User: Which surface of the target, the Enterobacteriaceae PTS lactose/cellobiose transporter subunit IIA, does this nanobody cover?

Target: MTDEQRWFSIIACAGESFSLLNDALQAAKSGDITEAERCFNESENILQQAHHIQSESLQGEINGQPIAFSMLFVHAQDHLMNVLLAQNIYREFIELHKNKLSGR

Starting nanobody: QVQLVESGGGLVQAGGSLRLSCAASGNIQPLVRMGWYRQTPGSQRELVATIYLINGVFAGNTNYVDSVKGRFTISGDNAKNTVYLQMSSLKPEDTAVYYCNLRKPSLFTFDHYDYWGQGTQVTVSS

Co-folded model of the target and the binder:
């Protein structure tokens, strides 16, 4: 896998993960907690693939194999970091909706 | 830009089997989710099964709606960019139009694009 293919893969997996987070939140807002959890778990699974690629690249740089700068690389890192943050926030939003349902 | 060609529907007795196929062409890198939805008249399309294609390889995680778990299997052929739905132990309630779906995330936003096949009828008689 070339570096360009790695960066595109990170962008695509992170984007798909974020789409699934939105699906999970919409399901939770509609009261379908089973579907919300399914979408969230699917989101976590696809994001792990992006995170794995980043971890391998970071380990390579730590071991003295620098990564060439490119705007595609920067965009890939931005996408991944944004979605990792969104995952934590959306987890809390889903929990809030779960608690509302159980409190009624 | 993405084209889906599906086949394999038909009429089958309850307890029987069918295999649906869907070949994808066009720009399907670096990631797509492919799968099958089904629809009966008057209802919304229901997800049946999905599988990811990552960098030309059908990877990892499959997902199934509960009503088909253990009876349907989704798989892919990397050489043909083709996804298959093997349907076994078919029941009359599986009767529907089955649509191949391909979901492609945008590389520059957090949106996605959905592409749909034309649908194939599956009819399961009692």
């Amino acid at each position: 896998m070339t570096d360009e293919q790695r960066w595109f893969s990170i962008i695509a997996c992170a984007g798909e993960s974020f789409s699934l987070l939105n699906d999970a939140l919409q399901a939770a807002k509609s009261g379908d907690i089973t579907e919300a959890e399914r979408c969230f778990n699917e989101s976590e699974n696809i994001l792990q693939q992006a995170h794995h690629i980043q971890s391998e690249s970071l380990q390579g740089e730590i071991n003295g194999q620098p990564i060439a700068f490119s705007m595609l690389f920067v965009h890939a890192q931005d996408h991944l970091m944004n979605v990792l943050l969104a995952q934590n926030i959306y987890r809390e939003f889903i929990e809030l909706h779960k608690n509302k349902l159980s409190g009624r | 830009q993405v084209q889906l060609v599906e086949s394999g529907g038909g009429l089958v007795q309850a307890g029987g089997s069918l295999r649906l196929s869907c070949a994808a062409s066009g720009n399907i890198q670096p990631l797509v989710r492919m799968g099958w939805y089904r629809q009966t008249p008057g209802s919304q399309r229901e997800l049946v099964a999905t599988i990811y294609l990552i960098n030309g390889v059908f990877a990892g995680n499959t997902n199934y709606v509960d009503s088909v778990k253990g009876r349907f299997t989704i798989s892919g052929d990397n050489a043909k960019n083709t996804v298959y739905l093997q349907m076994s132990s078919l029941k009359p309630e599986d009767t529907a139009v089955y649509y191949c779906n391909l979901r492609k995330p945008s590389l520059f936003t957090f949106d996605h694009y959905d592409y749909w096949g034309q649908g194939t009828q599956v009819t399961v008689s009692s």

Expert: It covers a helical face with small and hydrophobic residues, such as F8, A12 and F18, alongside acidic E16 and E42. Every structure and outcome here comes from prediction, with nothing measured in a laboratory. Numbering is sequential along each chain, not an antibody scheme. Edits are always in the binder, and each trial is compared with the baseline, the best design so far.

User: The first trial is I28L+Q29G, in CDR1, where neither residue steadily touches the target. What happens?

Expert: It ranks higher and becomes the baseline. Neither new residue makes a steady contact, and binder Y52 loses its hydrogen bond to target E42, so contacts don't explain the gain. Glycine may let the loop bend more easily.

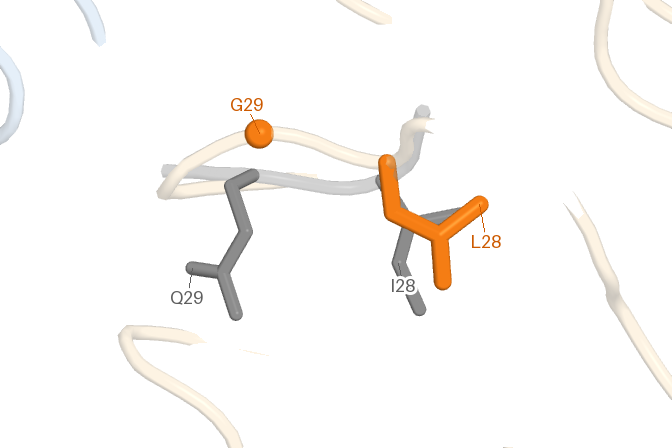
I28L+Q29G has no target residue near enough to draw; close-ups show old side chains gray, new ones orange and target residues blue. Only one of the repeated predictions is pictured each time, with dashes for its possible hydrogen bonds; a bond that most other predictions lack is treated as absent in the text.

User: What about Y52R+F110Y? In CDR2, Y52 hydrogen-bonds to target E16 and packs against E16, E42 and I46. In CDR3, F110 rests on target G15, F18, H79 and V83.

Expert: This is predicted to bind far worse, with no reliable placement on the target. Arginine may not replace the ring's packing despite the nearby acids, or the added hydroxyl at 110 may suit its largely nonpolar site poorly.

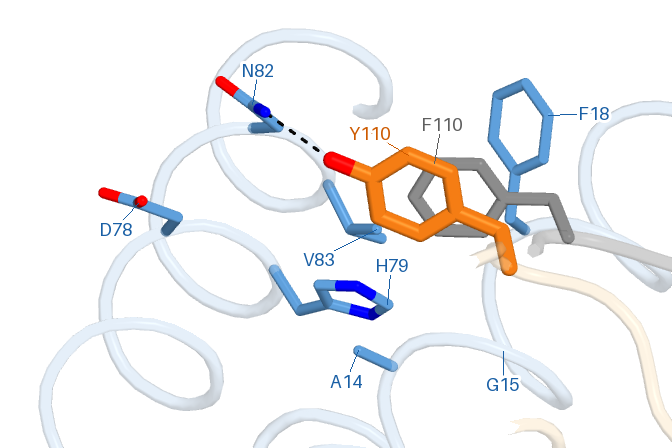
F110Y is shown with target G15, F18, H79 and V83.

User: And P30V+I54L? CDR1's P30 lies against target F8, S9 and A12, and CDR2's I54 against Q49.

Expert: The ranking is about level, so the baseline stays. V30 keeps proline's partners, L54 moves to target C13, and binder R33 gains a salt bridge to target E42. These modest hydrophobic swaps seem tolerated together.

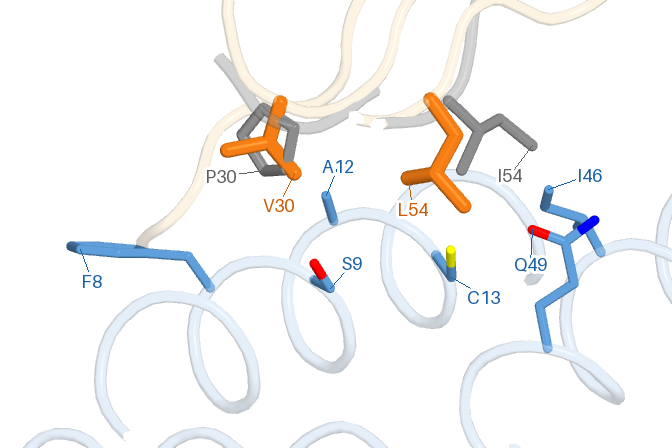
P30V+I54L is shown with target F8, S9, A12, C13 and Q49.

User: Suppose it is L31M+I54L. L31, in CDR1, touches target A12, C13 and E16, and I54 again starts on Q49.

Expert: That ranks lower. M31 loses C13, L54 only grazes C13 and Q49, and binder P30 comes off target S9 and A12. Flexible methionine may seat this loop less well than branched leucine.

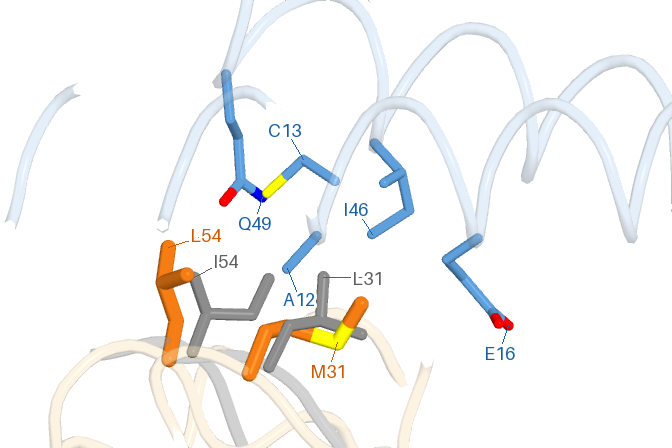
L31M+I54L is shown with target A12, C13, E16 and Q49.

User: How does P30K+F110N fare, replacing the proline over target F8, S9 and A12 and the ring on G15, F18, H79 and V83?

Expert: It is expected to be a much weaker binder, and no dependable complex emerges. Both edits put polar groups where nonpolar ones were packed, so either could be responsible.

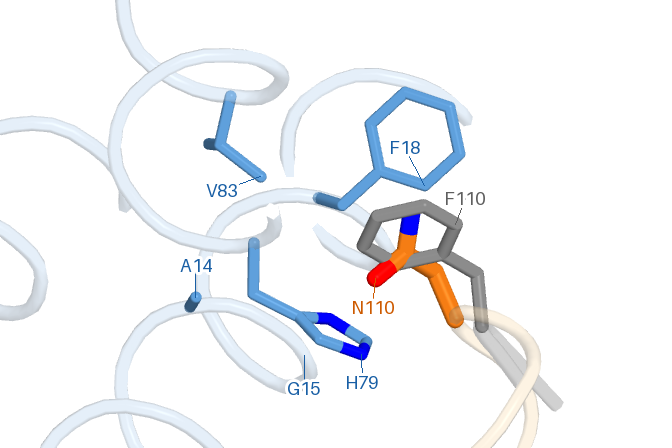
F110N is shown with target G15, F18, H79 and V83.

User: Next is P30L+N55G. P30 has those same partners, while N55, in CDR2, touches target M1 and hydrogen-bonds to S9.

Expert: The pair is computed to be strongly unfavorable, leaving the binding position uncertain. Leucine may be too large where valine was tolerated, and glycine has no side chain to bond with S9.

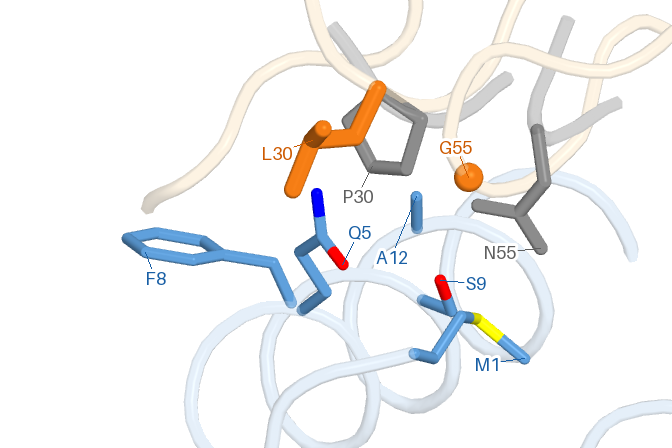
P30L+N55G is shown with target M1, F8, S9 and A12.

User: What does Y52S+R103K do? Y52 sits on target E16, E42 and I46, and CDR3's R103 hydrogen-bonds to S19.

Expert: It ranks far lower, without a trustworthy pose. Serine keeps a hydroxyl but lacks tyrosine's reach and flat surface. Lysine keeps the charge but offers fewer hydrogen-bonding options than arginine. Either loss could matter.

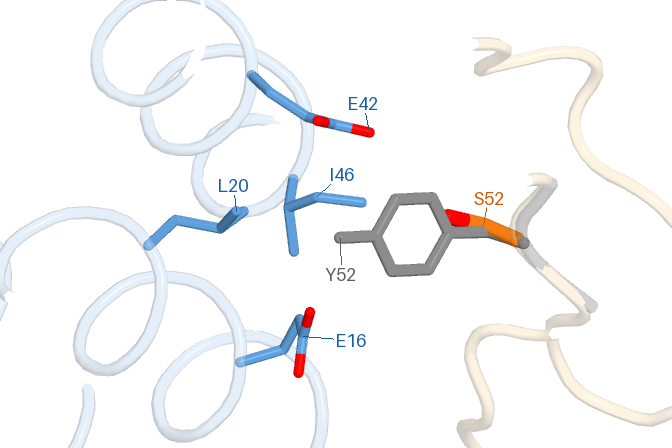
Y52S is overlaid on the baseline pose beside target E16, E42 and I46.

User: And Y52L+I54Y, changing the tyrosine bonded to target E16 and the isoleucine against Q49?

Expert: Predicted binding is much worse, and the nanobody finds no convincing position. Leucine cannot hydrogen-bond to E16 through its side chain, and a ring at 54 probably cannot stand in for one at 52.

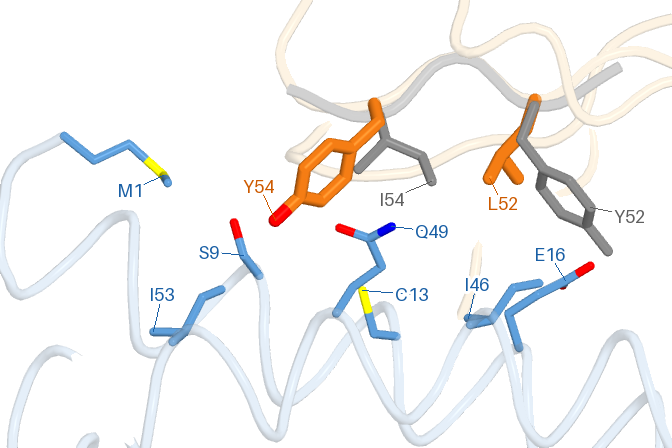
Y52L+I54Y is shown with target C13, E16, I46 and Q49.

User: In CDR3, P105 packs against target A12, and F108 brushes H75 and H79. What comes of P105Y+F108S?

Expert: It is computed to be unfavorable. Y105 keeps A12 and hydrogen-bonds to E16, while S108 just grazes H75. But the nanobody shifts, with P30 leaving target S9 and A12, and L31 leaving C13. The larger residue at 105 may gain its bond at CDR1's expense.

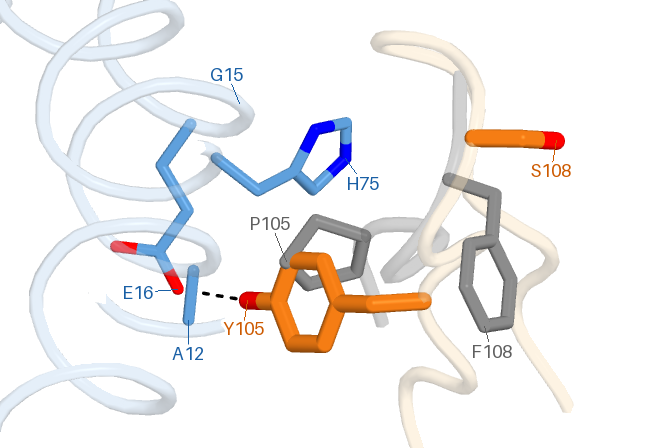
P105Y+F108S is shown with target A12, E16 and H75.

User: How about Y52N+R103K, again at the residues that hydrogen-bond to target E16 and S19?

Expert: A far weaker binder is expected, with no credible pose. Asparagine can donate a hydrogen bond but may be too short. Since R103K accompanies it, as it does Y52S, the two positions' effects cannot be separated.

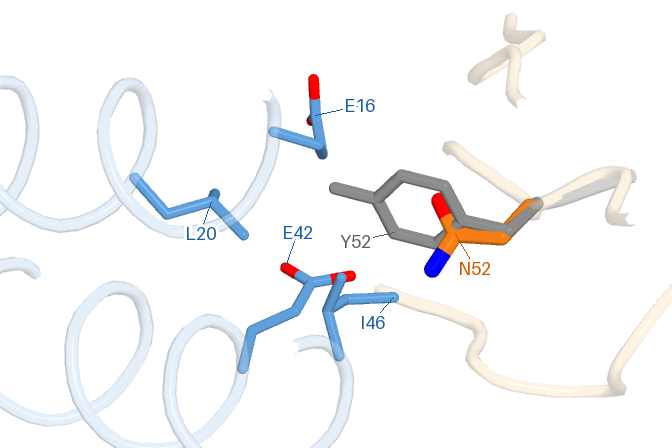
Y52N is overlaid on the baseline pose beside target E16, E42 and I46.

User: Then I54L+D111G? I54 contacts target Q49, and D111, in CDR3, has no steady partner.

Expert: This is predicted to bind better and is carried forward. L54 skims target C13 and Q49, and G111 has no steady contact. Elsewhere, binder R103 gains a salt bridge to target E16, N63 a hydrogen bond to E42, and T109 a backbone bond to H79. Removing a negative charge near an acidic face, or freeing the loop, may help. I54L brings no gain in its earlier pairings, which points toward D111G without isolating it.

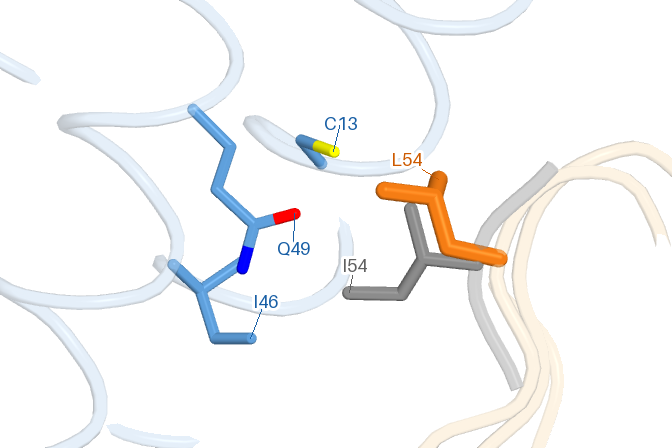
I54L is shown with target C13, I46 and Q49.

User: Consider Y52I+L107K+F110H. Y52 bonds to target E16. CDR3's L107 packs against F8, I11 and A12, with a backbone hydrogen bond to H75. F110 now touches F18, H79, N82 and V83.

Expert: The variant ranks far below the baseline and cannot be placed reliably. It removes the E16 bond and makes two hydrophobic contacts more polar, so there are several plausible causes.

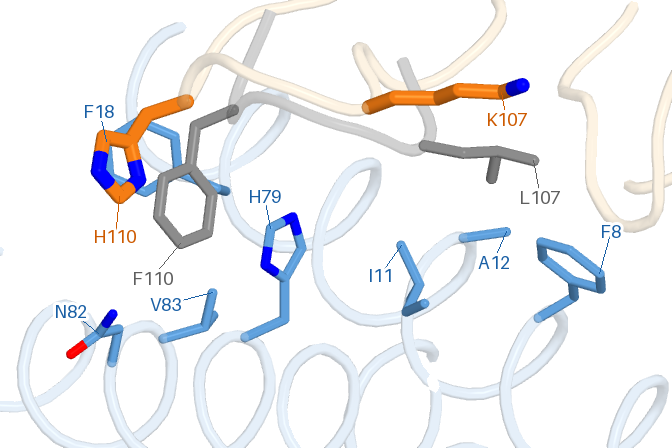
L107K+F110H is overlaid on the baseline pose beside target F8, I11, F18 and V83.

User: What if those two CDR3 residues, on the target's F8 and F18 patches, trade side chains in L107F+F110L?

Expert: That is expected to be a stronger binder and becomes the baseline. F107 keeps target F8, I11 and the H75 backbone bond, while L110 keeps F18, H79 and V83. Binder P30 regains target S9, though hydrogen bonds from binder N55, N63 and T109 disappear. Both sites stay hydrophobic, so better shape fit is a plausible reason.

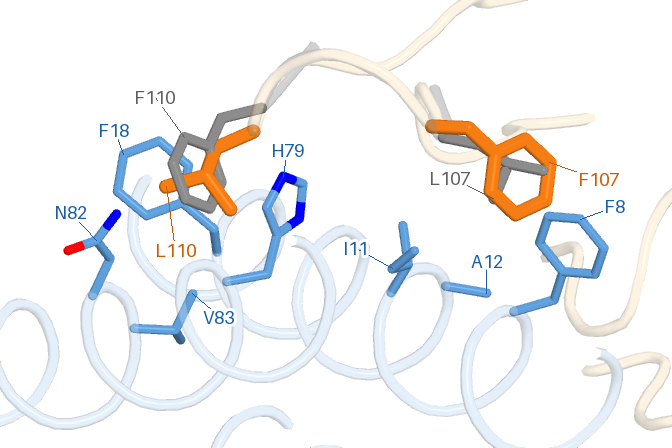
L107F+F110L is shown with target F8, I11, F18, H79 and V83.

User: What follows from P30V+Y52W, with P30 on target F8, S9 and A12, and Y52 on E16, E42 and I46?

Expert: It is computed to be very unfavorable, with no well-defined pose. Valine at 30 is tolerated in an earlier design, so tryptophan is the likelier cause. It is aromatic, but bulkier and without tyrosine's hydroxyl.

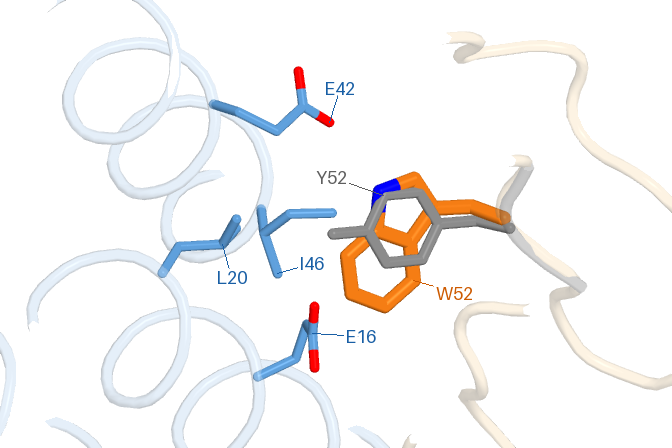
Y52W is overlaid on the baseline pose beside target E16, E42 and I46.

User: And Y52K+P105Y+H112L? Y52 bonds to target E16, P105 now touches A12, G15 and E16, and CDR3's H112 packs against and hydrogen-bonds to S19.

Expert: It ranks much lower. The nanobody shifts: K52 lands on target L20, Y105 reaches from I11 to F18 and bonds to H79, and L112 touches F18, S19 and N22. Binder P30 and L31 both lose target A12. The new contacts apparently fail to replace the original arrangement.

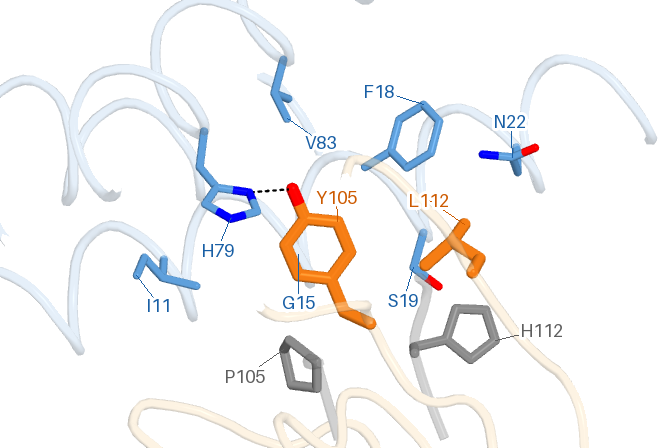
Y105 and L112 from P105Y+H112L are shown with target I11, F18, S19, N22 and H79.

User: How does Y52K+L110Y compare, changing the E16 partner and the leucine on target F18, H79 and V83?

Expert: It is predicted to bind far worse, and its placement is unresolved. A positive charge at 52 again seems no substitute for tyrosine, and tyrosine may be too large or polar at 110.

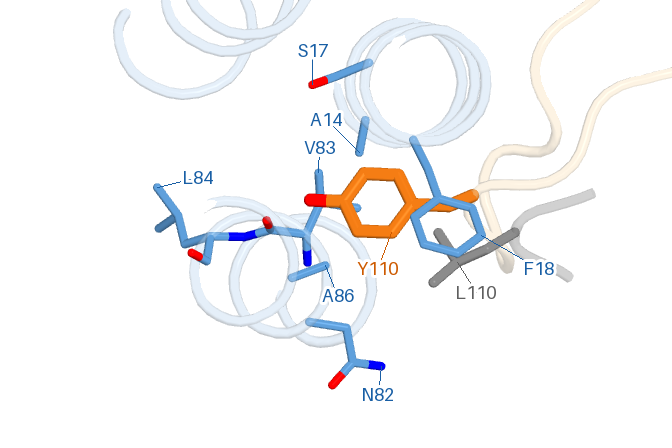
L110Y is overlaid on the baseline pose beside target F18, N82 and V83.

User: Now S106N+F107Y+T109I, all in CDR3. S106 grazes target I11 and H79, and T109 grazes H79. F107 packs against F8 and I11 and bonds to H75 through its backbone.

Expert: This ranks higher and is the new baseline. Y107 keeps those contacts and adds target A12, while N106 and I109 remain peripheral. Binder F108 gains a backbone bond to target H75, though P105 loses G15 and E16. The loop may sit more snugly, but no single edit can take the credit.

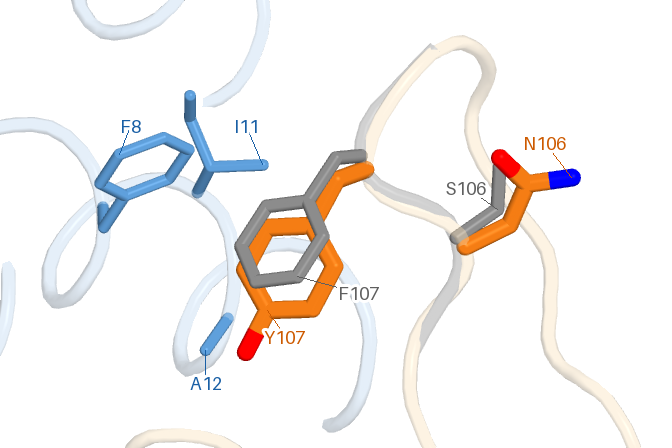
S106N+F107Y is shown with target F8, I11 and A12.

User: What about R103K+H112T? R103 now forms salt bridges with target E16 and D23 and touches S19, to which H112 hydrogen-bonds.

Expert: It is expected to be a far weaker binder, with no reliable pose. Lysine may not span both acids as arginine's broad head does, and threonine may fall short of S19.

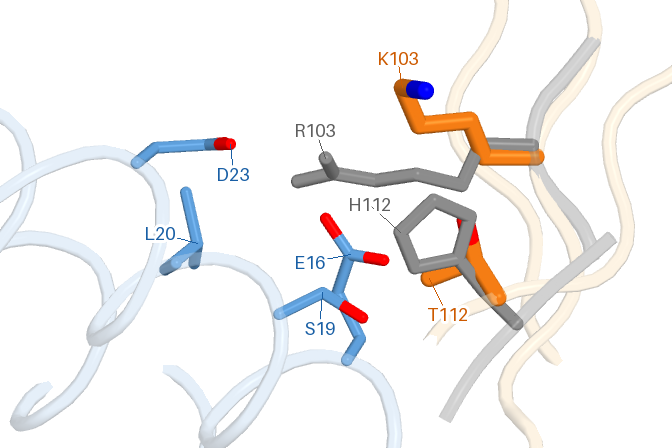
R103K+H112T is overlaid on the baseline pose beside target E16, S19 and D23.

User: Which design is best overall, and what does this target want?

Expert: The best carries I28L+Q29G+I54L+S106N+L107Y+T109I+F110L+D111G. It ranks far above the start, with a confidently predicted interface.

Best design: QVQLVESGGGLVQAGGSLRLSCAASGNLGPLVRMGWYRQTPGSQRELVATIYLLNGVFAGNTNYVDSVKGRFTISGDNAKNTVYLQMSSLKPEDTAVYYCNLRKPNYFILGHYDYWGQGTQVTVSS

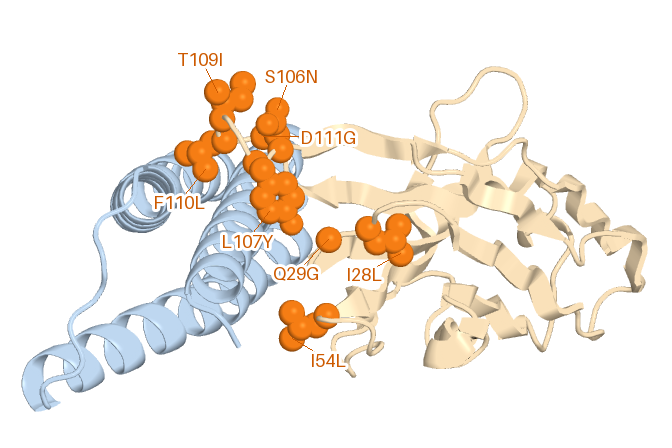
The final complex shows the target in pale blue, the binder in pale orange and changed side chains as orange spheres.

The predictions favor two packing anchors in CDR3: an aromatic ring at 107 against target F8, I11 and A12, and leucine at 110 against F18, H79 and V83. The backbone at binder 107 and 108 hydrogen-bonds to target H75. Compact nonpolar side chains at binder 30, 31 and 105 cover the stretch from target S9 to E16.

On the polar side, they favor binder Y52 bonding to target E16 and packing against E42 and I46, R103 bridging E16 and D23, and H112 bonding to S19. Glycines at 29 and 111 accompany gains without steady contacts of their own.

Every variant that replaces Y52 or R103, puts tyrosine at 105, or places lysine at 107 or a more polar group at 110 ranks lower. The predictions favor avoiding these edits, though each is tested only alongside others.